User: What does the starting design look like, and how does it sit on its target, a cellulose synthase from Gammaproteobacteria?

Target sequence: MTPDDLLDHYRTRSCAPQWRGFMRALCDELEHGLDEEDRARLMARLGERFAGDHPLPEVPTLDALQTAANAVWAPIEWGRAEFEEMEDRVLIRHFASPLAAAGGAGRPWLAAFLEGVYRAWFRAAGTASVLDVACTHADANHVDSFVLSRVS

Starting minibinder: SEAERALRRYRLLIRLFRLALPEGDEPRFRLRGKDEDGREVVVPEVEVKDPELREEMEEIVERFR

Predicted complex (target, then binder):
């Protein structure tokens, strides 16, 4: 078994068996009953609630904020965050979340949960309201990408 | 010095404020005064052109005091 095969094996098993059927049924029902905008809005509100329940400490640097975020993610097996500072934005990449394993592949609207989490964490860290977090890539179940930048 | 320690403490906040600023603006950081024990308190003093953004940034700074 190659390292990539082992990683794929863990990814497909990242949702606990007692929850897998329930989570899939929930996401199926949301696709039946809500349009894409309402699903994404619901996911983002869930993400903001999660962040409120898991506040990050005050830290002096973006690298320290990344470490604090991963101190939340690692114990619950929700993957790993990487933040990259740019001149006019912060890039946020989230690797190996359980979203597709729990909710089903091909559901990019699930990434709005992480969008809500990162929006709330950066707001708590001191972003002004002219800054927002937006999803830039969510069709790959290995990486979800976001950007923190000024809104037009 | 106390100013250097304050700037290290507030590095992330300063960076996030710069991201929020229109091109050409920059926040300024000064000593703000003394606490009730007479100790120096160093917090960002924000100078930006947009008064609504400045007011918001000052409110944010108060959350970190």
């Amino acid at each position: 078994m190659t390292p990539d095969d082992l990683l794929d094996h863990y990814r497909t098993r990242s949702c606990a068996p007692q929850w897998r059927g329930f989570m899939r049924a929930l996401c199926d029902e949301l696709e039946h009953g809500l349009d894409e905008e309402d699903r994404a809005r619901l996911m983002a509100r869930l993400g903001e609630r999660f962040a409120g329940d898991h506040p990050l400490p005050e830290v002096p640097t973006l690298d320290a904020l990344q470490t604090a975020a991963n101190a939340v993610w690692a114990p619950i097996e929700w993957g790993r965050a990487e933040f990259e500072e740019m001149e006019d934005r912060v890039l946020i990449r989230h690797f190996a979340s359980p979203l597709a394993a729990a909710g089903g592949a091909g559901r990019p609207w699930l990434a709005a949960f992480l969008e809500g989490v990162y929006r709330a964490w950066f707001r708590a860290a001191g972003t002004a309201s002219v800054l927002d977090v937006a999803c830039t890539h969510a069709d790959a179940n290995h990486v979800d990408s976001f950007v923190l930048s000024r809104v037009s | 010095s106390e100013a250097e320690r304050a700037l290290r403490r507030y590095r992330l906040l300063i960076r996030l404020f710069r991201l929020a600023l229109p091109e050409g603006d920059e926040p300024r950081f000064r000593l703000r005064g003394k606490d009730e024990d007479g100790r120096e308190v160093v917090v960002p003093e924000v100078e930006v052109k947009d008064p609504e953004l400045r007011e918001e940034m000052e409110e944010i700074v108060e959350r970190f005091r």

Model: Nothing here is measured: all structures and effects on binding come from a computer model. The binder's first helix lays Leu12, Leu16 and Leu19 along the target, while its Arg9 and Arg15 form salt bridges with target Glu58 and Glu85. The second helix adds Glu56, Ile60, Arg63 and Phe64, mostly along target residues 123 to 129. Each mutant is built on and compared with the working design, the best so far.

User: What happens with Arg9His, Leu13His, Arg15Lys and Leu21Glu?

Model: Both arginines make salt bridges, Leu13 rests against target Gly126, and Leu21's backbone hydrogen-bonds to target Arg150. The mutant is predicted to weaken binding greatly and has no reliable placement. Histidine is short and mostly uncharged, so it may not replace Arg9, but any of these mutations could contribute.

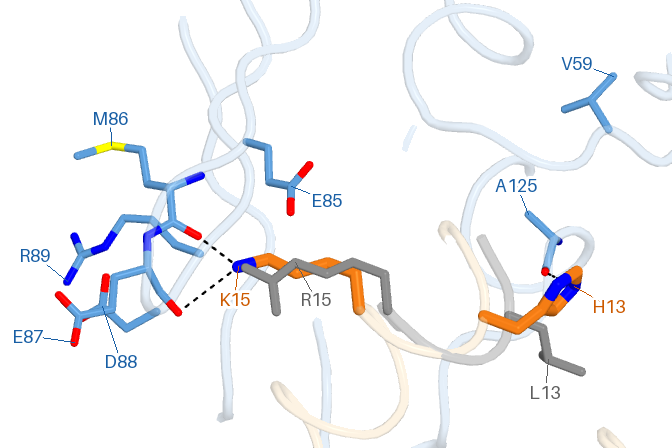
Arg15Lys and Leu13His near target Glu85, Met86 and Ala125, with old side chains gray, new ones orange and target residues blue. The close-ups each come from a single predicted structure, whose polar contacts are dashed; only those that persist from model to model count as bonds in the text.

User: And Arg11Phe with Leu21Trp?

Model: Arg11 grazes target Pro60 and Thr61, and Leu21 bonds to target Arg150. Predicted binding is much weaker, with no dependable pose. The bulky rings may fit poorly at the interface's edge.

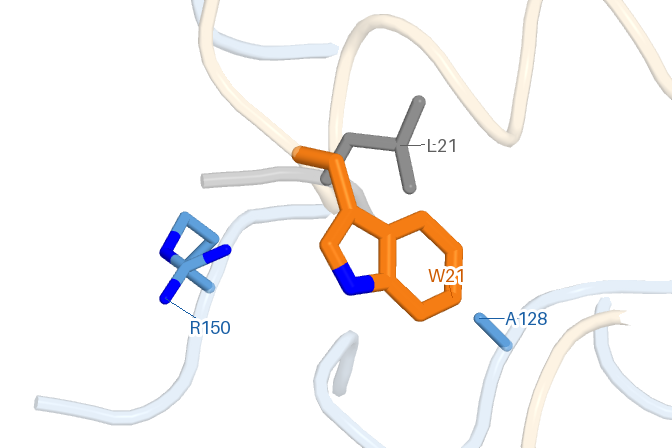
Leu21Trp near target Ala128 and Arg150.

User: What about Leu16Ile and Phe17Tyr?

Model: Leu16 lies against target Ala125, Gly126 and Thr127, while Phe17 only brushes Gly126. The pair is predicted to weaken binding sharply, leaving the placement uncertain. Isoleucine branches close to the backbone and may sit badly against this stretch, though tyrosine's hydroxyl could also matter.

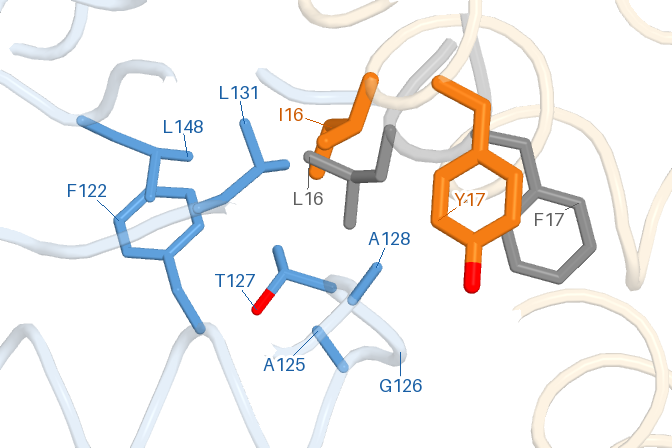
Leu16Ile and Phe17Tyr near target Ala125, Gly126 and Thr127.

User: How do Arg15Phe and Phe64Tyr fare?

Model: Besides its salt bridge, Arg15 hydrogen-bonds to the backbone of target Met86 and Glu87. Phe64 contacts target Glu58, Ala125 and Gly126. Predicted binding is essentially unchanged, so the working design stays. Phe15 gives up the polar bonds but lies against target Glu85 and Val90, and Tyr64 hydrogen-bonds to target Ala125's backbone. Gains and losses may cancel.

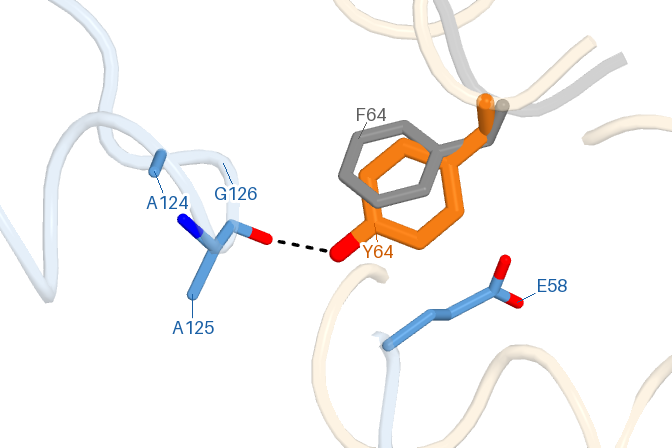
Phe64Tyr near target Glu58, Ala125 and Gly126.

User: Suppose Arg15Phe and Phe64Tyr come with Phe17Lys and Pro27Arg?

Model: Phe17 skims target Gly126, and Pro27 has no lasting contact. This combination is predicted to weaken binding severely, and no trustworthy pose emerges. Since the first pair is neutral alone, the added charges are the suspects, perhaps disturbing the binder's own fold.

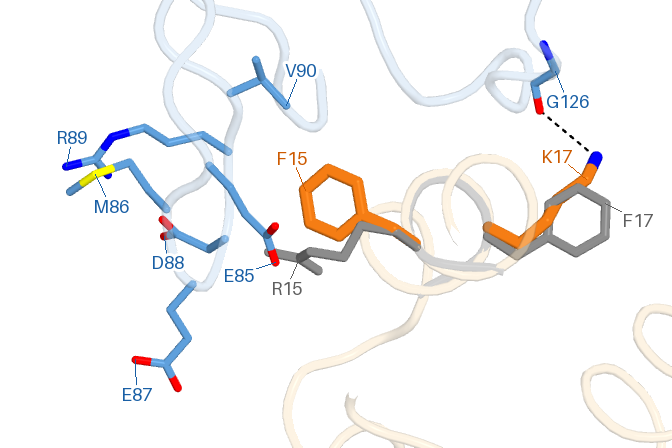
Arg15Phe and Phe17Lys near target Glu85, Val90 and Gly126.

User: What of Arg11Tyr, Phe17Ile, Ala20Ser and Leu21Ile?

Model: Ala20 touches target Leu131, Leu21 bonds to target Arg150, and the other two make glancing contacts. The prediction is much weaker binding. Ser20 still meets Leu131, but Ile21 loses the hydrogen bond, Ile17 leaves the target, and Arg9's salt bridge disappears. Those losses may outweigh new contacts from Leu19 to target Leu148 and Leu53 to target Val130.

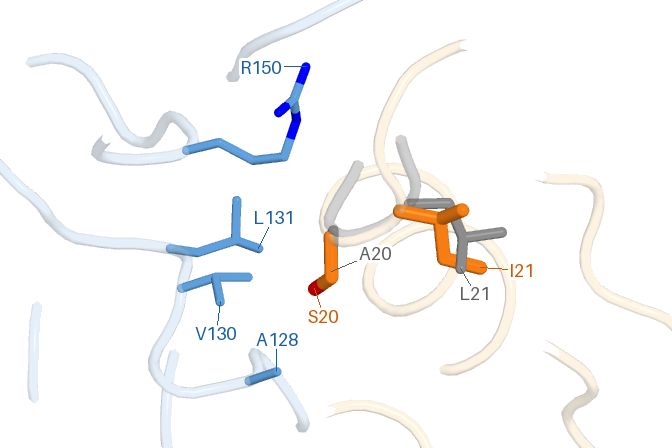
Ala20Ser and Leu21Ile near target Leu131 and Arg150.

User: And Arg15Tyr, Phe17Met, Pro22Gly and Arg32Ala?

Model: Arg15 holds target Glu85 and the adjoining backbone, Phe17 grazes target Gly126, and the other two lack steady contacts. Binding is predicted to weaken greatly. Without a reliable pose, the contacts cannot explain why.

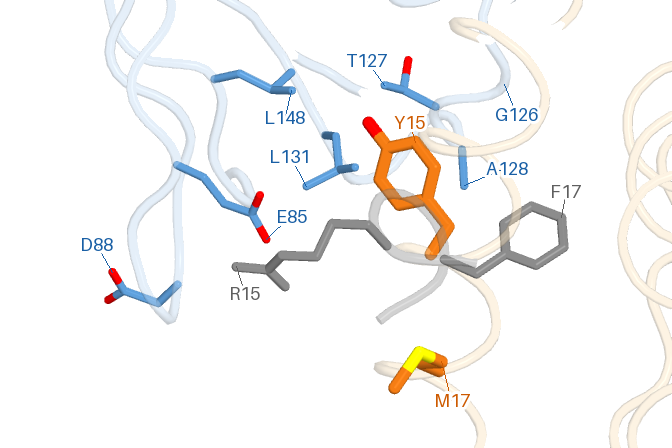
Arg15Tyr and Phe17Met laid onto the working design's pose, near target Glu85, Asp88 and Gly126.

User: What do Arg8Glu, Phe17Met, Glu56Asp and Phe64Val do?

Model: Arg8 brushes target Pro60 and Phe17 target Gly126. Glu56 lies along target Ala128 and hydrogen-bonds to Ser129, while Phe64 covers target Glu58, Ala125 and Gly126. Together the mutations are predicted to weaken binding. Asp56 keeps the hydrogen bonds with less packing, Met17 loses touch, and Val64 only skims Glu58. Losing the ring's broad surface is a plausible cause.

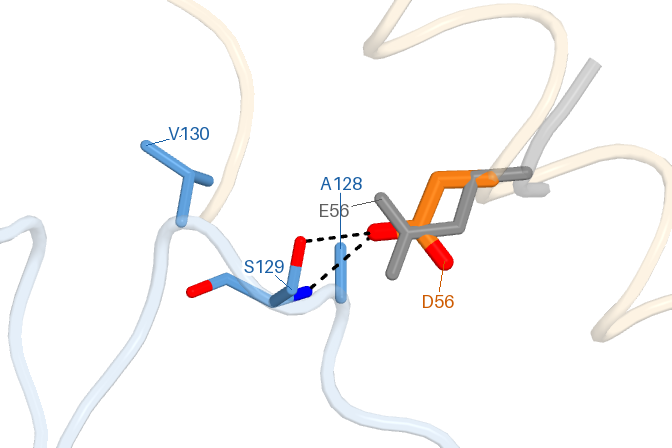
Glu56Asp near target Ala128, Ser129 and Val130.

User: How about Ala20Phe with Phe64Ser?

Model: Ala20 sits against target Leu131, and Phe64 against target Ala125 and Gly126. Predicted binding falls steeply, with no settled pose. A ring may crowd position 20, while serine probably leaves a gap at 64.

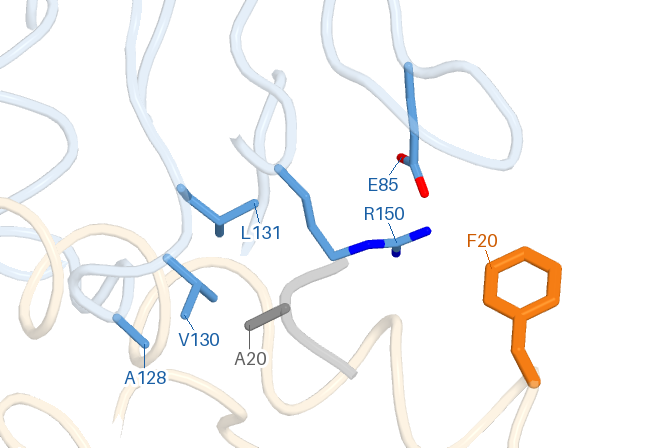
Ala20Phe laid onto the working design's pose, near target Leu131 and Arg150.

User: And Arg9Leu, Leu19Ala, Leu21Ala and Glu56Asp?

Model: Leu19 nestles against target Asp88, Arg89 and Leu131, and the others bond to target Glu58, Arg150 and Ser129, respectively. The mutant is predicted to weaken binding heavily and cannot be placed reliably. Leucine cannot form Arg9's salt bridge, and the alanines likely sacrifice hydrophobic contact.

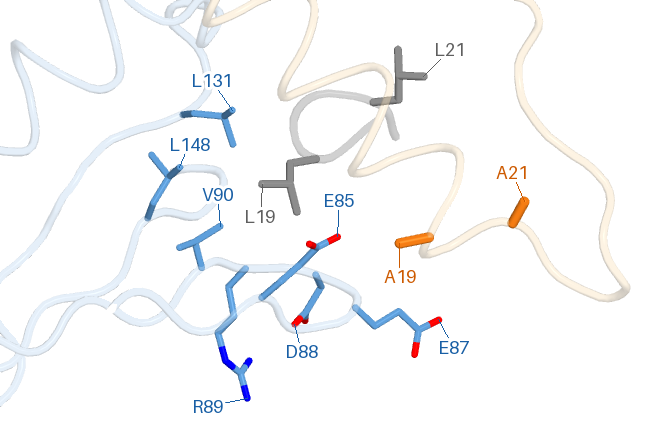
Leu19Ala and Leu21Ala laid onto the working design's pose, near target Asp88, Arg89 and Leu131.

User: What about Arg9Leu, Leu12Trp, Leu13Ile and Leu19Met?

Model: Leu12 fits among target Pro60, Thr61, Leu62 and Leu65, with a backbone hydrogen bond to Pro60. Arg9, Leu13 and Leu19 meet target Glu58, Gly126 and Leu131. Much weaker binding is predicted, with no clear pose. Tryptophan may be too large for Leu12's site, though its effect is not isolated.

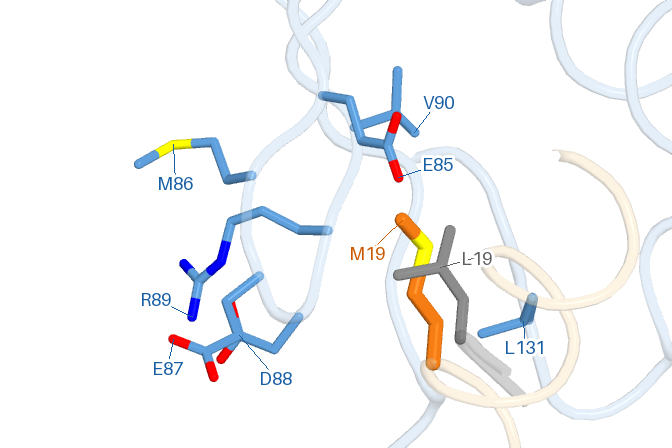
Leu19Met near target Asp88, Arg89 and Leu131.

User: What comes of Arg15Tyr, Pro22Gly, Pro27Ile and Arg65Ala?

Model: Only Arg15 steadily engages the target, at Glu85, Met86 and Glu87. This mutant is predicted to strengthen binding and becomes the working design, carrying all four mutations. Tyr15 lies against target Glu85 and Val90 and hydrogen-bonds to the backbone of Met86 and Arg89, so it plausibly combines ring packing with polar anchoring. Gly22 grazes target Arg150, Ala20's backbone bonds to it, and Leu53 reaches target Val130, although Arg9's salt bridge is lost. Tyr15 and Gly22 also appear in the unfavorable mutant with Phe17Met and Arg32Ala, so context evidently matters.

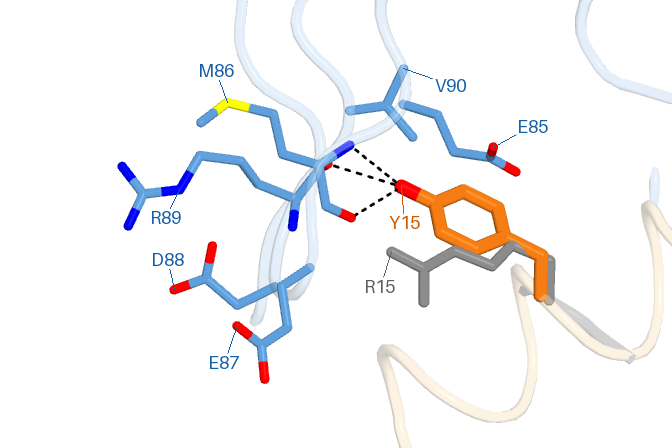
Arg15Tyr near target Glu85, Met86, Arg89 and Val90.

User: And Arg8Met, Tyr15Arg, Phe17Tyr and Leu53Phe?

Model: Tyr15 makes those new contacts, Leu53 touches target Val130, and Arg8 and Phe17 skim target Pro60 and Gly126. Binding is predicted to weaken substantially. Arg15 regains the salt bridge but lacks tyrosine's backbone bonds and Val90 contact, while Phe53 adds target Ala128. This fits a preference for tyrosine at 15 without proving it.

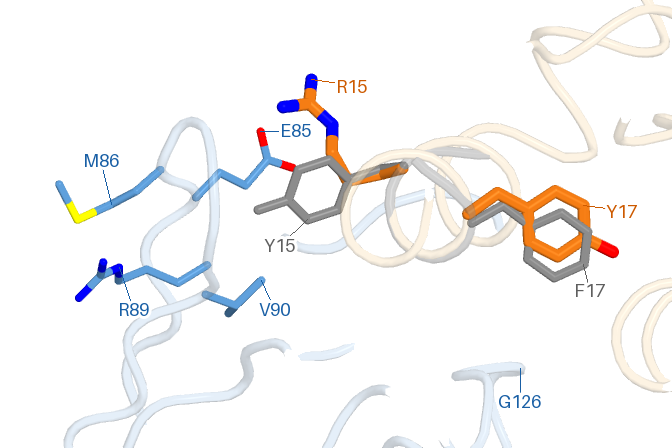
Tyr15Arg and Phe17Tyr near target Glu85, Val90 and Gly126.

User: How do Arg9Ala, Leu12Asn, Leu16Asn and Glu56Asp fare?

Model: Arg9 now just brushes target Pro60. Leu12 contacts target Thr61, Leu62 and Leu65, Leu16 meets target Phe122, Ala125 and Gly126, and Glu56 bonds to target Ser129. The model predicts far weaker binding and finds no firm pose. Polar asparagines probably suit these largely nonpolar sites poorly.

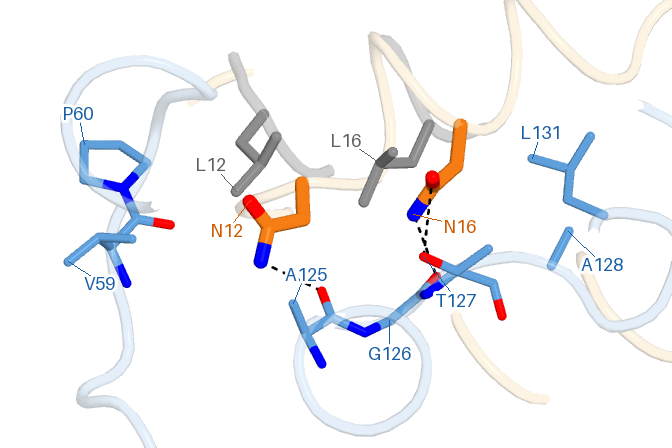
Leu16Asn and Leu12Asn near target Pro60, Ala125 and Gly126.

User: What about Leu12Tyr, Leu16Ile, Leu19Ala and Leu53Pro?

Model: These leucines contact target Leu62, Phe122, Leu131 and Val130, respectively. Replacing them is predicted to weaken binding drastically, leaving the pose undetermined. The first helix's contact face is reshaped, and proline may also kink the second helix.

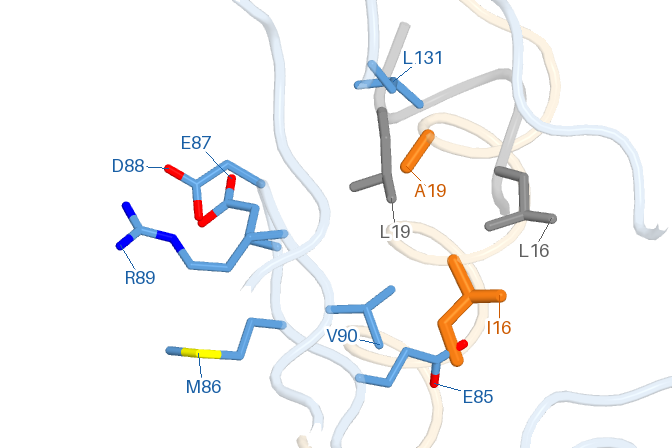
Leu19Ala and Leu16Ile laid onto the working design's pose, near target Asp88, Arg89 and Leu131.

User: And Glu2Ala with Ile14Val?

Model: Both positions lie in the first helix without steady target contact. The pair is predicted to strengthen binding, and both mutations join the working design. Neither new residue engages the target, but Arg9's salt bridge with target Glu58 returns. A subtle shift of the helix might be responsible, though the contacts do not show how.

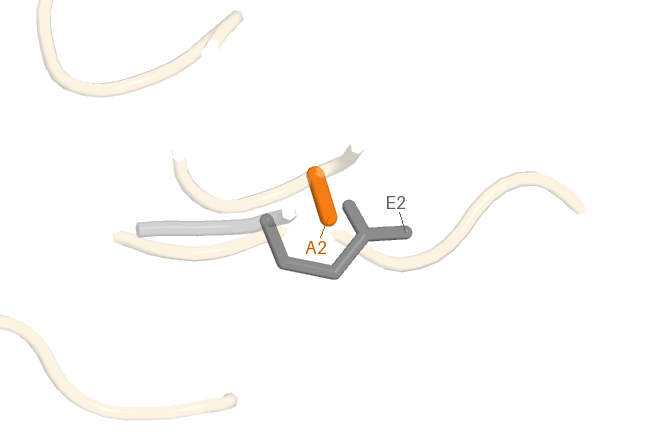
Glu2Ala, with no target residue close enough to draw.

User: What happens with Arg8Met, Leu12Lys, Tyr15Trp and Phe64Trp?

Model: Arg8 grazes target Pro60, Leu12 sits against target Leu62 and Leu65, Tyr15 bonds to the target's backbone, and Phe64 covers target Ala125 and Gly126. Predicted binding weakens greatly. Lys12 hydrogen-bonds to Ala125's backbone but loses Leu65. Trp15 reaches Leu62 but drops tyrosine's hydrogen bonds, and Trp64 loses Gly126. Leu16 also slips from target Phe122, Ala125 and Gly126 to Thr127, suggesting that the larger side chains displace the helix.

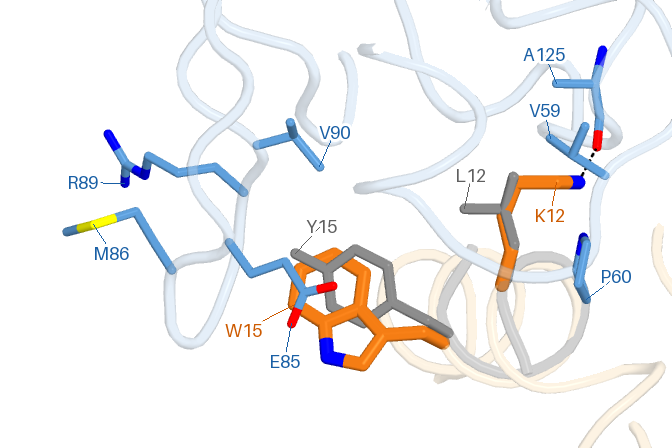
Leu12Lys and Tyr15Trp near target Pro60, Glu85, Val90 and Ala125.

User: Which design is best overall?

Model: The one carrying Glu2Ala, Ile14Val, Arg15Tyr, Pro22Gly, Pro27Ile and Arg65Ala. It is predicted to bind far more strongly than the start, with a confidently modelled interface.

Final sequence: SAAERALRRYRLLVYLFRLALGEGDEIRFRLRGKDEDGREVVVPEVEVKDPELREEMEEIVERFA

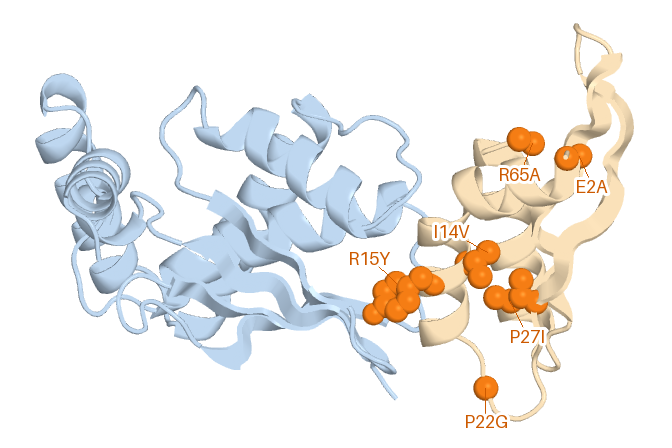
The final complex, with the target pale blue, the binder pale orange and side chains that differ from the start as orange spheres.

User: So what does this target want from a binder?

Model: The predictions favor a leucine face on the first helix: Leu12 against target Leu62 and Leu65, Leu16 against target Phe122 to Gly126, and Leu19 beside a small Ala20 at target Leu131. At 15 they favor tyrosine, whose ring meets target Val90 and whose hydroxyl can bond to nearby backbone. Arg9 pairs with target Glu58, and the backbone of binder residues 20 and 21 holds target Arg150. On the second helix they favor Leu53 at target Val130, Glu56 at target Ser129, and an aromatic ring at 64.

They disfavor polar, bulky or shortened replacements for the first helix's contact leucines, and small residues at 64. Every mutant altering Phe17 or Leu21 also has weaker predicted binding, despite their modest contacts. Because mutations always come in groups here, each single-position preference remains an inference.